The target is a bacterial polymerase nucleotidyl transferase domain-containing protein, possibly just one domain of it.

Target sequence: MNGDTKTRAVIKKLVQRLVAGYAPEKIILFGSYAYGRPDADSDIDLLIIKATRERFFDRLDTVRRVTTGTHPHIPFEPIVLTPKEVERRVKAGDQFLSEILQKGEVLYAA

Starting nanobody, numbered sequentially along the chain: QVQLVESGGGLVQAGGSLRLSCAASGSINNFLLQGWYRQAPGKQRELVAAILFGTTIDYADSVKGRFTLSRDNAKNTVYLQMNSLKPEDTAVYYCNVIARESYWGQGTQVTVSS

Co-folded model of the target and the binder:
């Protein structure tokens, strides 16, 4: 069975859980699964944009709880930024975040 | 392309200290996240300490006050100073850089005996 097909099913489930349980403004897939060639060790890389007052590590705890059981064999490493953080970093010339926003695969937008 | 090499792992008794190093090929002056993850057997990989946007350092609650992350830009090296180690800190520790994609080291084993 194609490992990429199984991973896409996991990504779809992650998005469904995040939309239902976290209600983010946007979810963007980046990295190997969006514009590279993933292998068995590749992460699912998601940029999750969510208005929140939580500190960064607490956002990761929340995402982990909401997505429990969706990815038992595939590494999942989200980055959760607020809309203001995204805006500030793009205005400051962050080329990697700008590339993710330009070339990443938008999986969800509220 | 970035290649990451970890060192500094080993066996230490509870209460002891270790210093992990992560040397990177090339210059990593701009990134979304650079830091350390760990993975214990049978558990998900978890972020332990990170530099966000090259300037802001933060830690998981479980290691705050015991672990210190620092970066030597001249050597392209990130360090994780681990003090007051506990058996629950036992894991493979991975260096990670996230830019347009994720880059990982091969991992270094840390074992804390009681």
């Amino acid at each position: 069975m194609n490992g990429d097909t199984k991973t896409r099913a996991v990504i779809k489930k992650l998005v469904q859980r995040l939309v239902a349980g976290y209600a983010p403004e946007k979810i963007i897939l980046f990295g190997s699964y969006a514009y590279g060639r993933p292998d068995a060790d590749s992460d699912i890389d998601l940029l999750i944009i969510k208005a929140t007052r939580e500190r960064f590590f607490d956002r990761l705890d929340t995402v982990r709880r909401v997505t429990t059981g969706t990815h038992p064999h595939i590494p999942f490493e989200p980055i959760v930024l607020t809309p203001k953080e995204v805006e500030r970093r793009v205005k400051a010339g962050d080329q990697f975040l700008s590339e993710i926003l330009q070339k990443g695969e938008v999986l969800y937008a509220a | 392309q970035v290649q990451l090499v970890e060192s500094g792992g080993g066996l230490v008794q509870a209460g002891g200290s270790l210093r992990l190093s992560c040397a990177a090929s090339g210059s990593i002056n701009n990134f979304l996240l650079q830091g350390w993850y760990r993975q214990a057997p049978g558990k998900q990989r978890e972020l332990v300490a990170a530099i966000l946007f090259g300037t802001t350092i933060d830690y998981a609650d479980s290691v705050k006050g015991r672990f210190t992350l620092s970066r030597d830009n001249a050597k392209n090296t990130v360090y994780l100073q681990m003090n007051s180690l506990k058996p629950e800190d036992t894991a493979v520790y991975y260096c990670n850089v996230i830019a347009r994609e994720s880059y990982w080291g091969q991992g270094t084993q840390v074992t804390v005996s009681s």

All structures here, and all verdicts on binding, come from calculation rather than measurement.

## Variant 1

How does the starting nanobody respond to F53M/R100N, in binding loops CDR2 and CDR3?

Result: Predicted binding is about unchanged, so neither swap is kept. Met53, like phenylalanine, rests against target Leu81 and Arg89, and adds a backbone hydrogen bond to Arg89. Asn100 gives up a salt bridge to target Glu99 but gains contact with Phe96. Gains and losses may cancel.

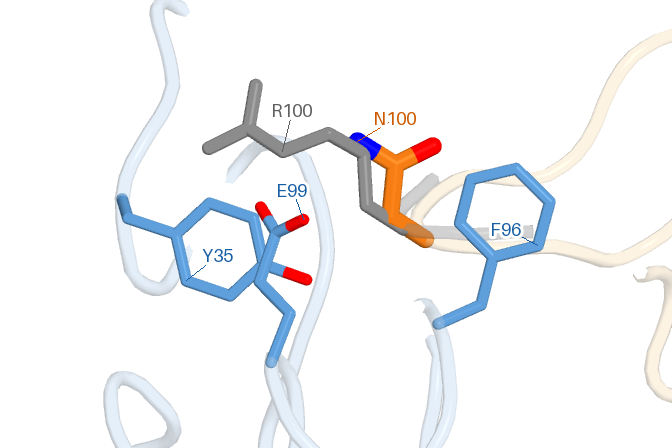
R100N with target Tyr35, Phe96 and Glu99, showing the old side chain in gray, the new in orange and target residues in blue. The close-ups each come from a single predicted structure, whose polar contacts are dashed; a bond that most other predictions lack is treated as absent in the text.

## Variant 2

What happens with L52Y/A99K, in the same two loops?

Result: The variant ranks far worse and is dropped. Binder Leu52 and Ala99 normally touch target Phe56 and Phe96, respectively. Larger side chains may crowd these rings, but the variant cannot be placed reliably enough to tell.

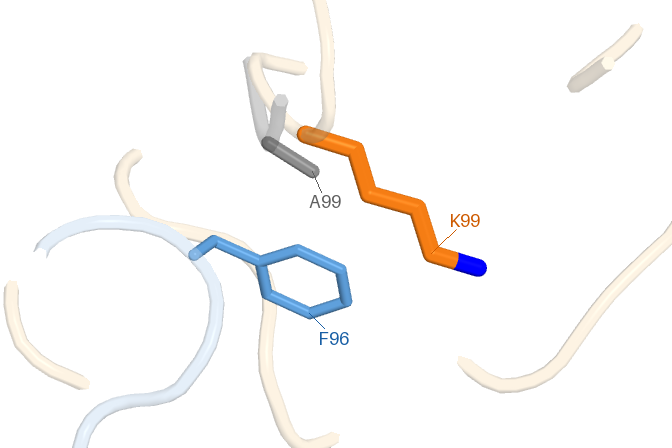
A99K with target Phe96.

## Variant 3

What does D58Q/A99L, in CDR2 and CDR3, do?

Result: The calculation shows no clear preference, and the starting design stays. Neutral Gln58 loses the salt bridge to target Arg55 but still touches Phe57. Leu99 meets target Phe96 as alanine does, so its extra bulk finds no new partner.

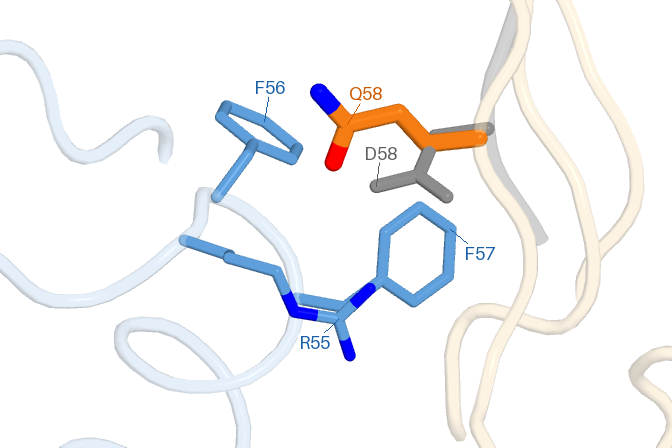
D58Q with target Arg55, Phe56 and Phe57.

## Variant 4

How does L32I/F53E, in CDR1 and CDR2, fare?

Result: Predicted binding is reduced, and the pair is discarded. Glu53 forms salt bridges with target Arg88 and Arg89 but leaves Leu81. Ile32 keeps target Ile79, loses Leu97 and adds a backbone hydrogen bond to Arg89. The new polar contacts may not repay the lost hydrophobic ones.

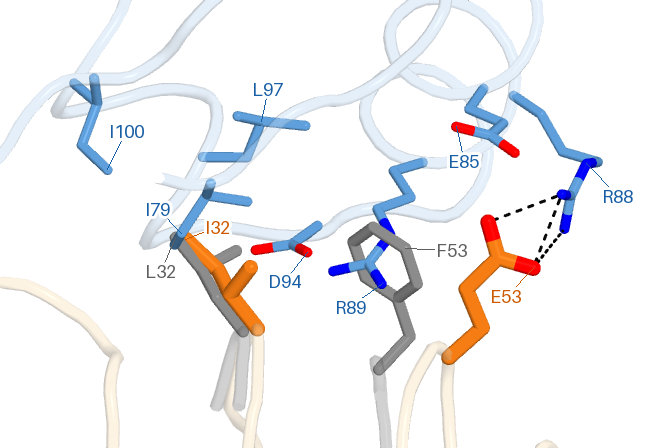
L32I/F53E with target Ile79, Arg88, Arg89 and Leu97.

## Variant 5

What follows from L33M/R100V, in CDR1 and CDR3?

Result: It ranks level with the starting design, which is retained. Met33 preserves the contact with target Phe56. Val100 touches target Phe96 and Glu99, without arginine's salt bridge to Glu99 or backbone hydrogen bond to Tyr35. As in variant 1, that salt bridge appears dispensable.

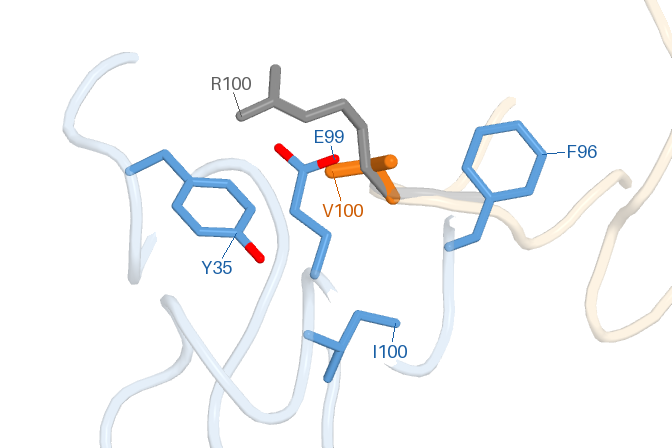
R100V with target Tyr35, Phe96 and Glu99.

## Variant 6

What is the effect of A99N/E101G, both in CDR3?

Result: The pair is favored by the calculation and gives the best design so far. Alanine's contact with target Phe96 and glutamate's with Gly31 give way to faint ones: Asn99 grazes target Asp94 and Phe96, and Gly101 grazes Phe96. Elsewhere, binder Asn30 gains a backbone hydrogen bond to target Arg89, and framework Gln44 and Leu47 settle against target His71 and Phe56, though other contacts disappear. The benefit may therefore be indirect.

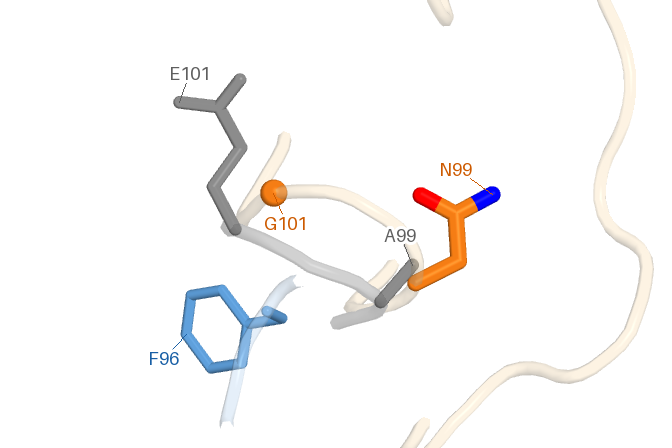
A99N/E101G with target Phe96, the old binder laid onto the new pose.

## Variant 7

How does F53Y/I98F, in CDR2 and CDR3, compare with variant 6?

Result: It is strongly disfavored and is not kept. Before the swaps, binder Phe53 lies against target Leu81, Glu85 and Arg89, and Ile98 against target Phe96. Both replacements are larger, but without a trustworthy modelled complex the cause remains open.

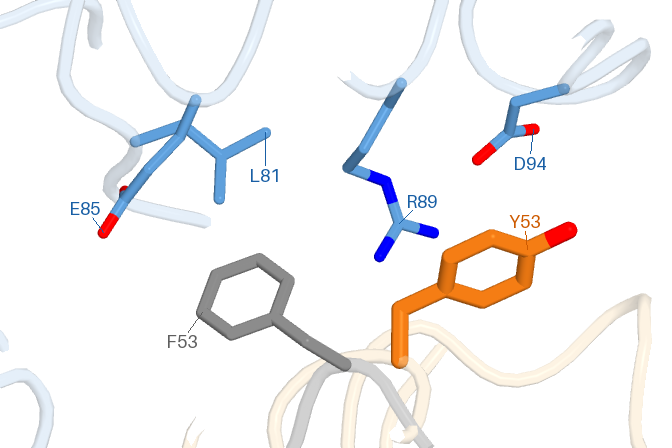
F53Y with target Leu81, Glu85, Arg89 and Asp94.

## Variant 8

What about N30S/N99A, which alters CDR1 and restores alanine in CDR3?

Result: Predicted binding is greatly reduced, so variant 6 stands. The binder shifts, and both Ser30 and Ala99 lean on target Phe96. Position 30 loses its backbone hydrogen bond to target Arg89, and binder Gln44 lets go of target His71. More contact with Phe96 seems unable to offset these losses.

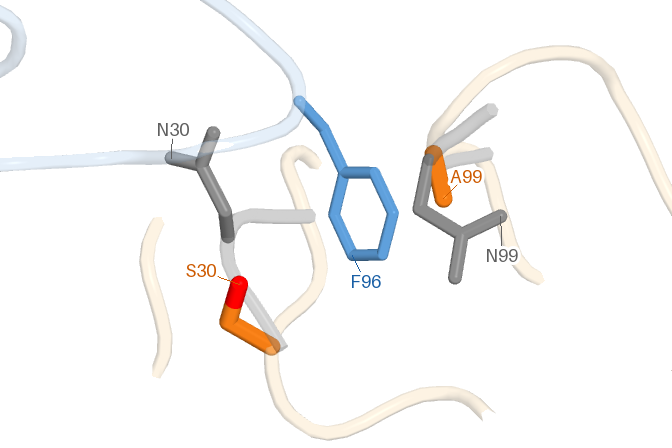
N30S/N99A with target Phe96, the old binder laid onto the new pose.

## Variant 9

What comes of T55E/I98K, which adds charges to CDR2 and CDR3?

Result: The swaps are predicted to strengthen binding, and both carry forward. Position 55 makes no lasting target contact before or after. Lys98 keeps isoleucine's contact with target Phe96 and also reaches Ile79, plausibly through its long hydrocarbon stem. Binder Asn30 gains hydrogen bonds to target Arg89 and the Gly93 backbone. Neither swap is tested alone, so the credit cannot be divided.

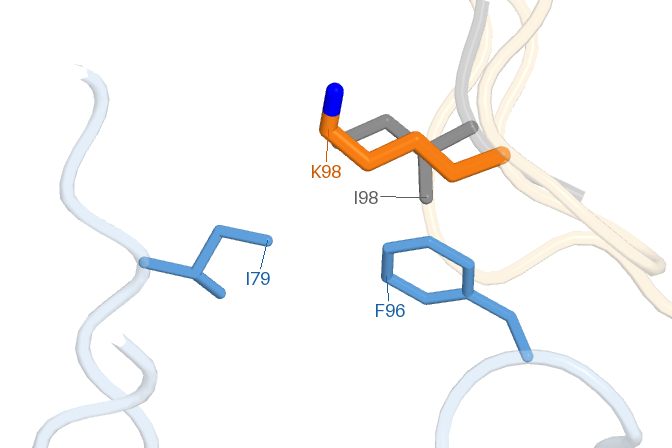
I98K with target Ile79 and Phe96.

## Variant 10

How does variant 9 respond to R100K/S102D, in CDR3?

Result: Predicted binding is improved, making this the best design so far. Lys100 stays against target Gln95, though without arginine's hydrogen bond. Asp102 makes fuller contact with target Phe96 than serine does, but sits near the like-charged target Asp45. These mixed changes do not clearly explain the gain.

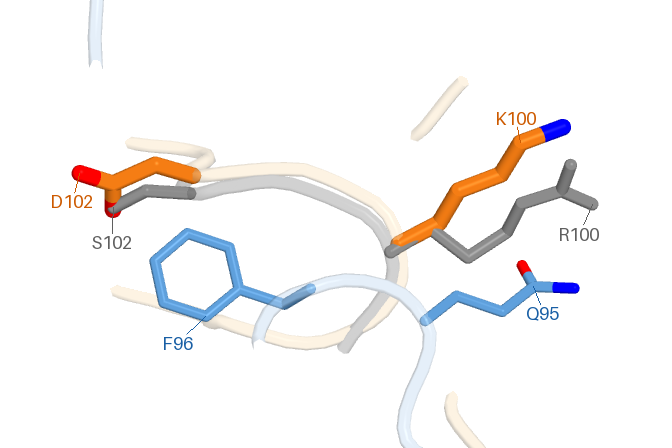
R100K/S102D with target Gln95 and Phe96.

## Variant 11

What happens when L32I/D58Q, in CDR1 and CDR2, is added?

Result: The design ranks far worse, and the swaps are set aside. Ile32 leaves target Ile79 and Leu81 for Asp94 and Leu97, keeping Phe96. Gln58 trades the salt bridge with target Arg55 for hydrogen bonds to Arg55 and the Phe57 backbone. Binder Asn30 also loses its bond to target Gly93. Any of these losses could contribute.

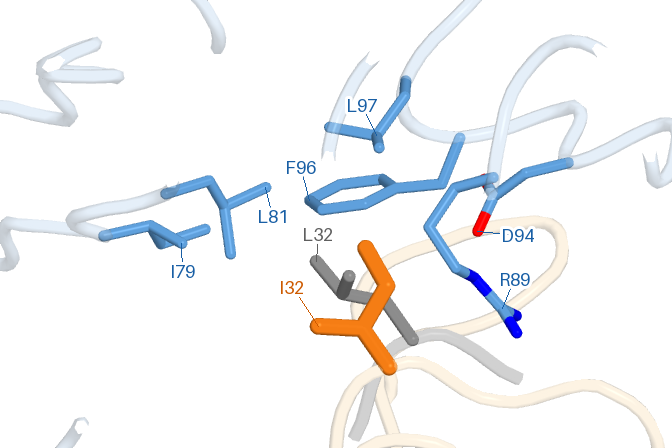
L32I with target Ile79, Leu81, Asp94, Phe96 and Leu97.

## Variant 12

Where does L33V/F53P, in CDR1 and CDR2, rank?

Result: It ranks far worse than variant 10, which stays. Val33 touches target Phe57 as well as Phe56. Pro53 keeps target Leu81 and gains Phe56, but loses Glu85 and Arg89. The binder shifts, and its Asn30 loses hydrogen bonds to target Arg89, Ala92 and Gly93, which may outweigh the added hydrophobic contacts.

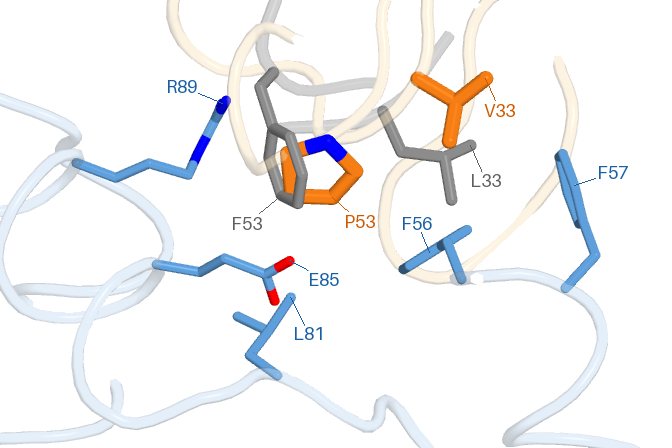
L33V/F53P with target Phe56, Phe57, Leu81, Glu85 and Arg89.

## Variant 13

What does N99G/K100G, removing two CDR3 side chains, do?

Result: It is predicted to weaken binding and is not adopted. Gly99 retains the backbone-to-backbone hydrogen bond with target Phe96, but Gly100 only brushes target Gln95. Binder Asn30 exchanges its hydrogen-bond network for a backbone bond to target Arg89. A run of glycines may also leave the loop too flexible.

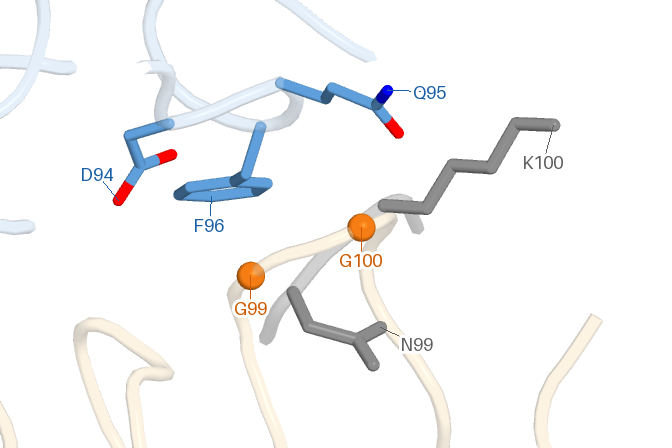
N99G/K100G with target Asp94, Gln95 and Phe96.

## Variant 14

How is L52P/K98N, in CDR2 and CDR3, judged?

Result: The calculation heavily disfavors it, leaving variant 10 in place. There, Leu52 contacts target Phe56, and Lys98 spans target Ile79 and Phe96. Proline may distort CDR2 and asparagine may be too short, but no dependable pose emerges to check either idea.

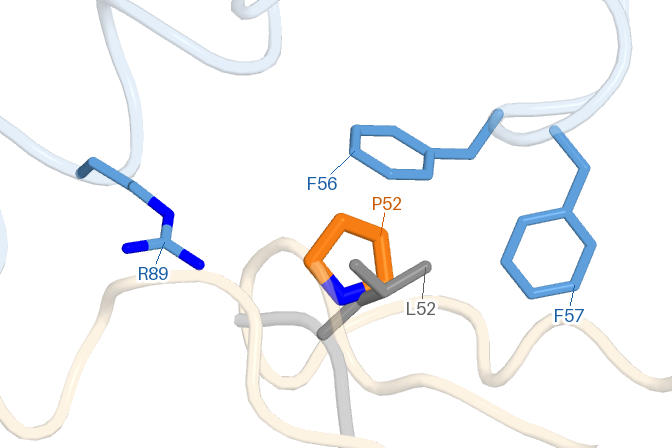
L52P with target Phe56, Phe57 and Arg89.

## Variant 15

What is the verdict on D58E/K98Y, again in CDR2 and CDR3?

Result: It is predicted to impair binding severely and is rejected. Glutamate keeps the charge that pairs binder Asp58 with target Arg55, while tyrosine puts a ring where lysine meets target Ile79 and Phe96. The new contacts are too uncertain to read. Together with variant 7, this hints that position 98 accommodates rings poorly.

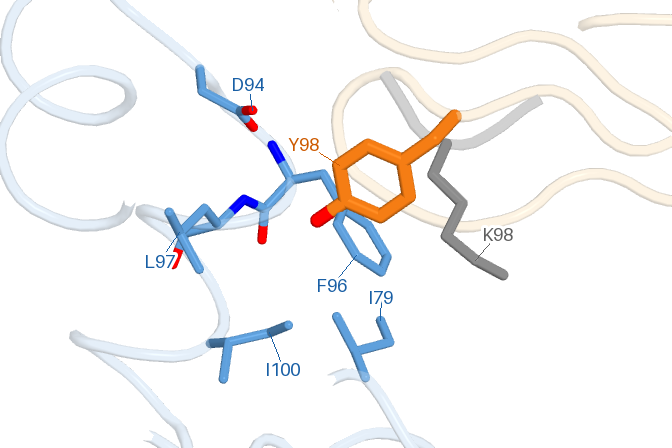
K98Y with target Ile79, Asp94 and Phe96, the variant laid onto the earlier design's pose.

## Variant 16

How does N30S/L32I, both in CDR1, perform?

Result: Predicted binding drops sharply, and neither swap is kept. The shorter Ser30 still hydrogen-bonds to target Arg89, but no longer to the backbone of Ala92 and Gly93. Ile32 again abandons target Ile79 and Leu81 for Asp94 and Leu97, perhaps because it branches closer to the backbone than leucine.

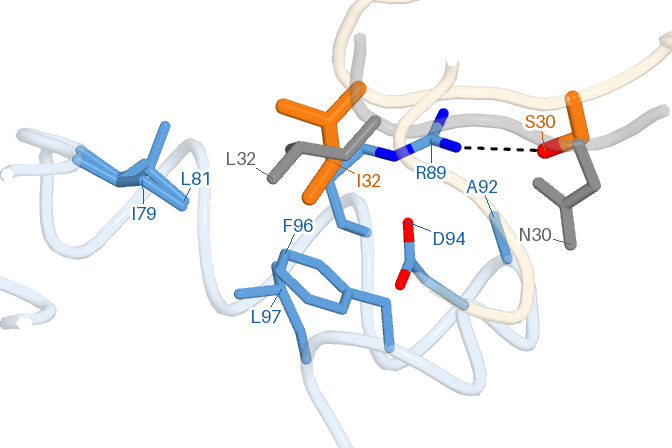
N30S/L32I with target Ile79, Leu81, Arg89, Ala92, Asp94 and Leu97.

## What the predictions favor

The overall best is variant 10, which carries T55E/I98K/A99N/R100K/E101G/S102D. It ranks far better than the start, and its interface is modelled with confidence.

Final sequence: QVQLVESGGGLVQAGGSLRLSCAASGSINNFLLQGWYRQAPGKQRELVAAILFGETIDYADSVKGRFTLSRDNAKNTVYLQMNSLKPEDTAVYYCNVKNKGDYWGQGTQVTVSS

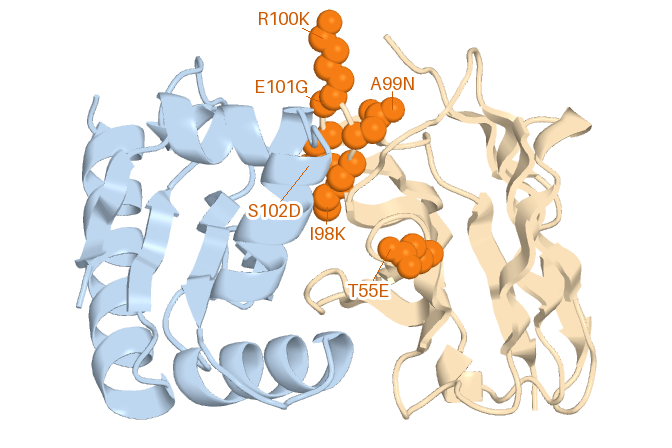
The final complex, with the target pale blue, the binder pale orange and side chains that differ from the start as orange spheres.

The predictions favor a binder that covers two hydrophobic patches. Binder Leu32, Phe53 and the long, flexible Lys98 cover target Ile79, Leu81 and Phe96, while binder Leu33, Leu47 and Leu52 meet the helix bearing target Phe56 and Phe57.

Polar side chains complete the modelled interface. The amide of binder Asn30 bonds to target Arg89, Ala92 and Gly93, and binder Asp58 and Asp61 pair with target Arg55. Framework Gln44 meets target His71, and Arg45 pairs with target Asp43 and Glu77, though no variant tests these framework positions. Binder position 100 appears to tolerate several side chains.

The calculations lean against serine at binder position 30, isoleucine at 32, proline or tyrosine at 52 or 53, glutamate at 53, rings or asparagine at 98, and glycines at both 99 and 100. Every swap comes paired with another, so each of these preferences is an inference.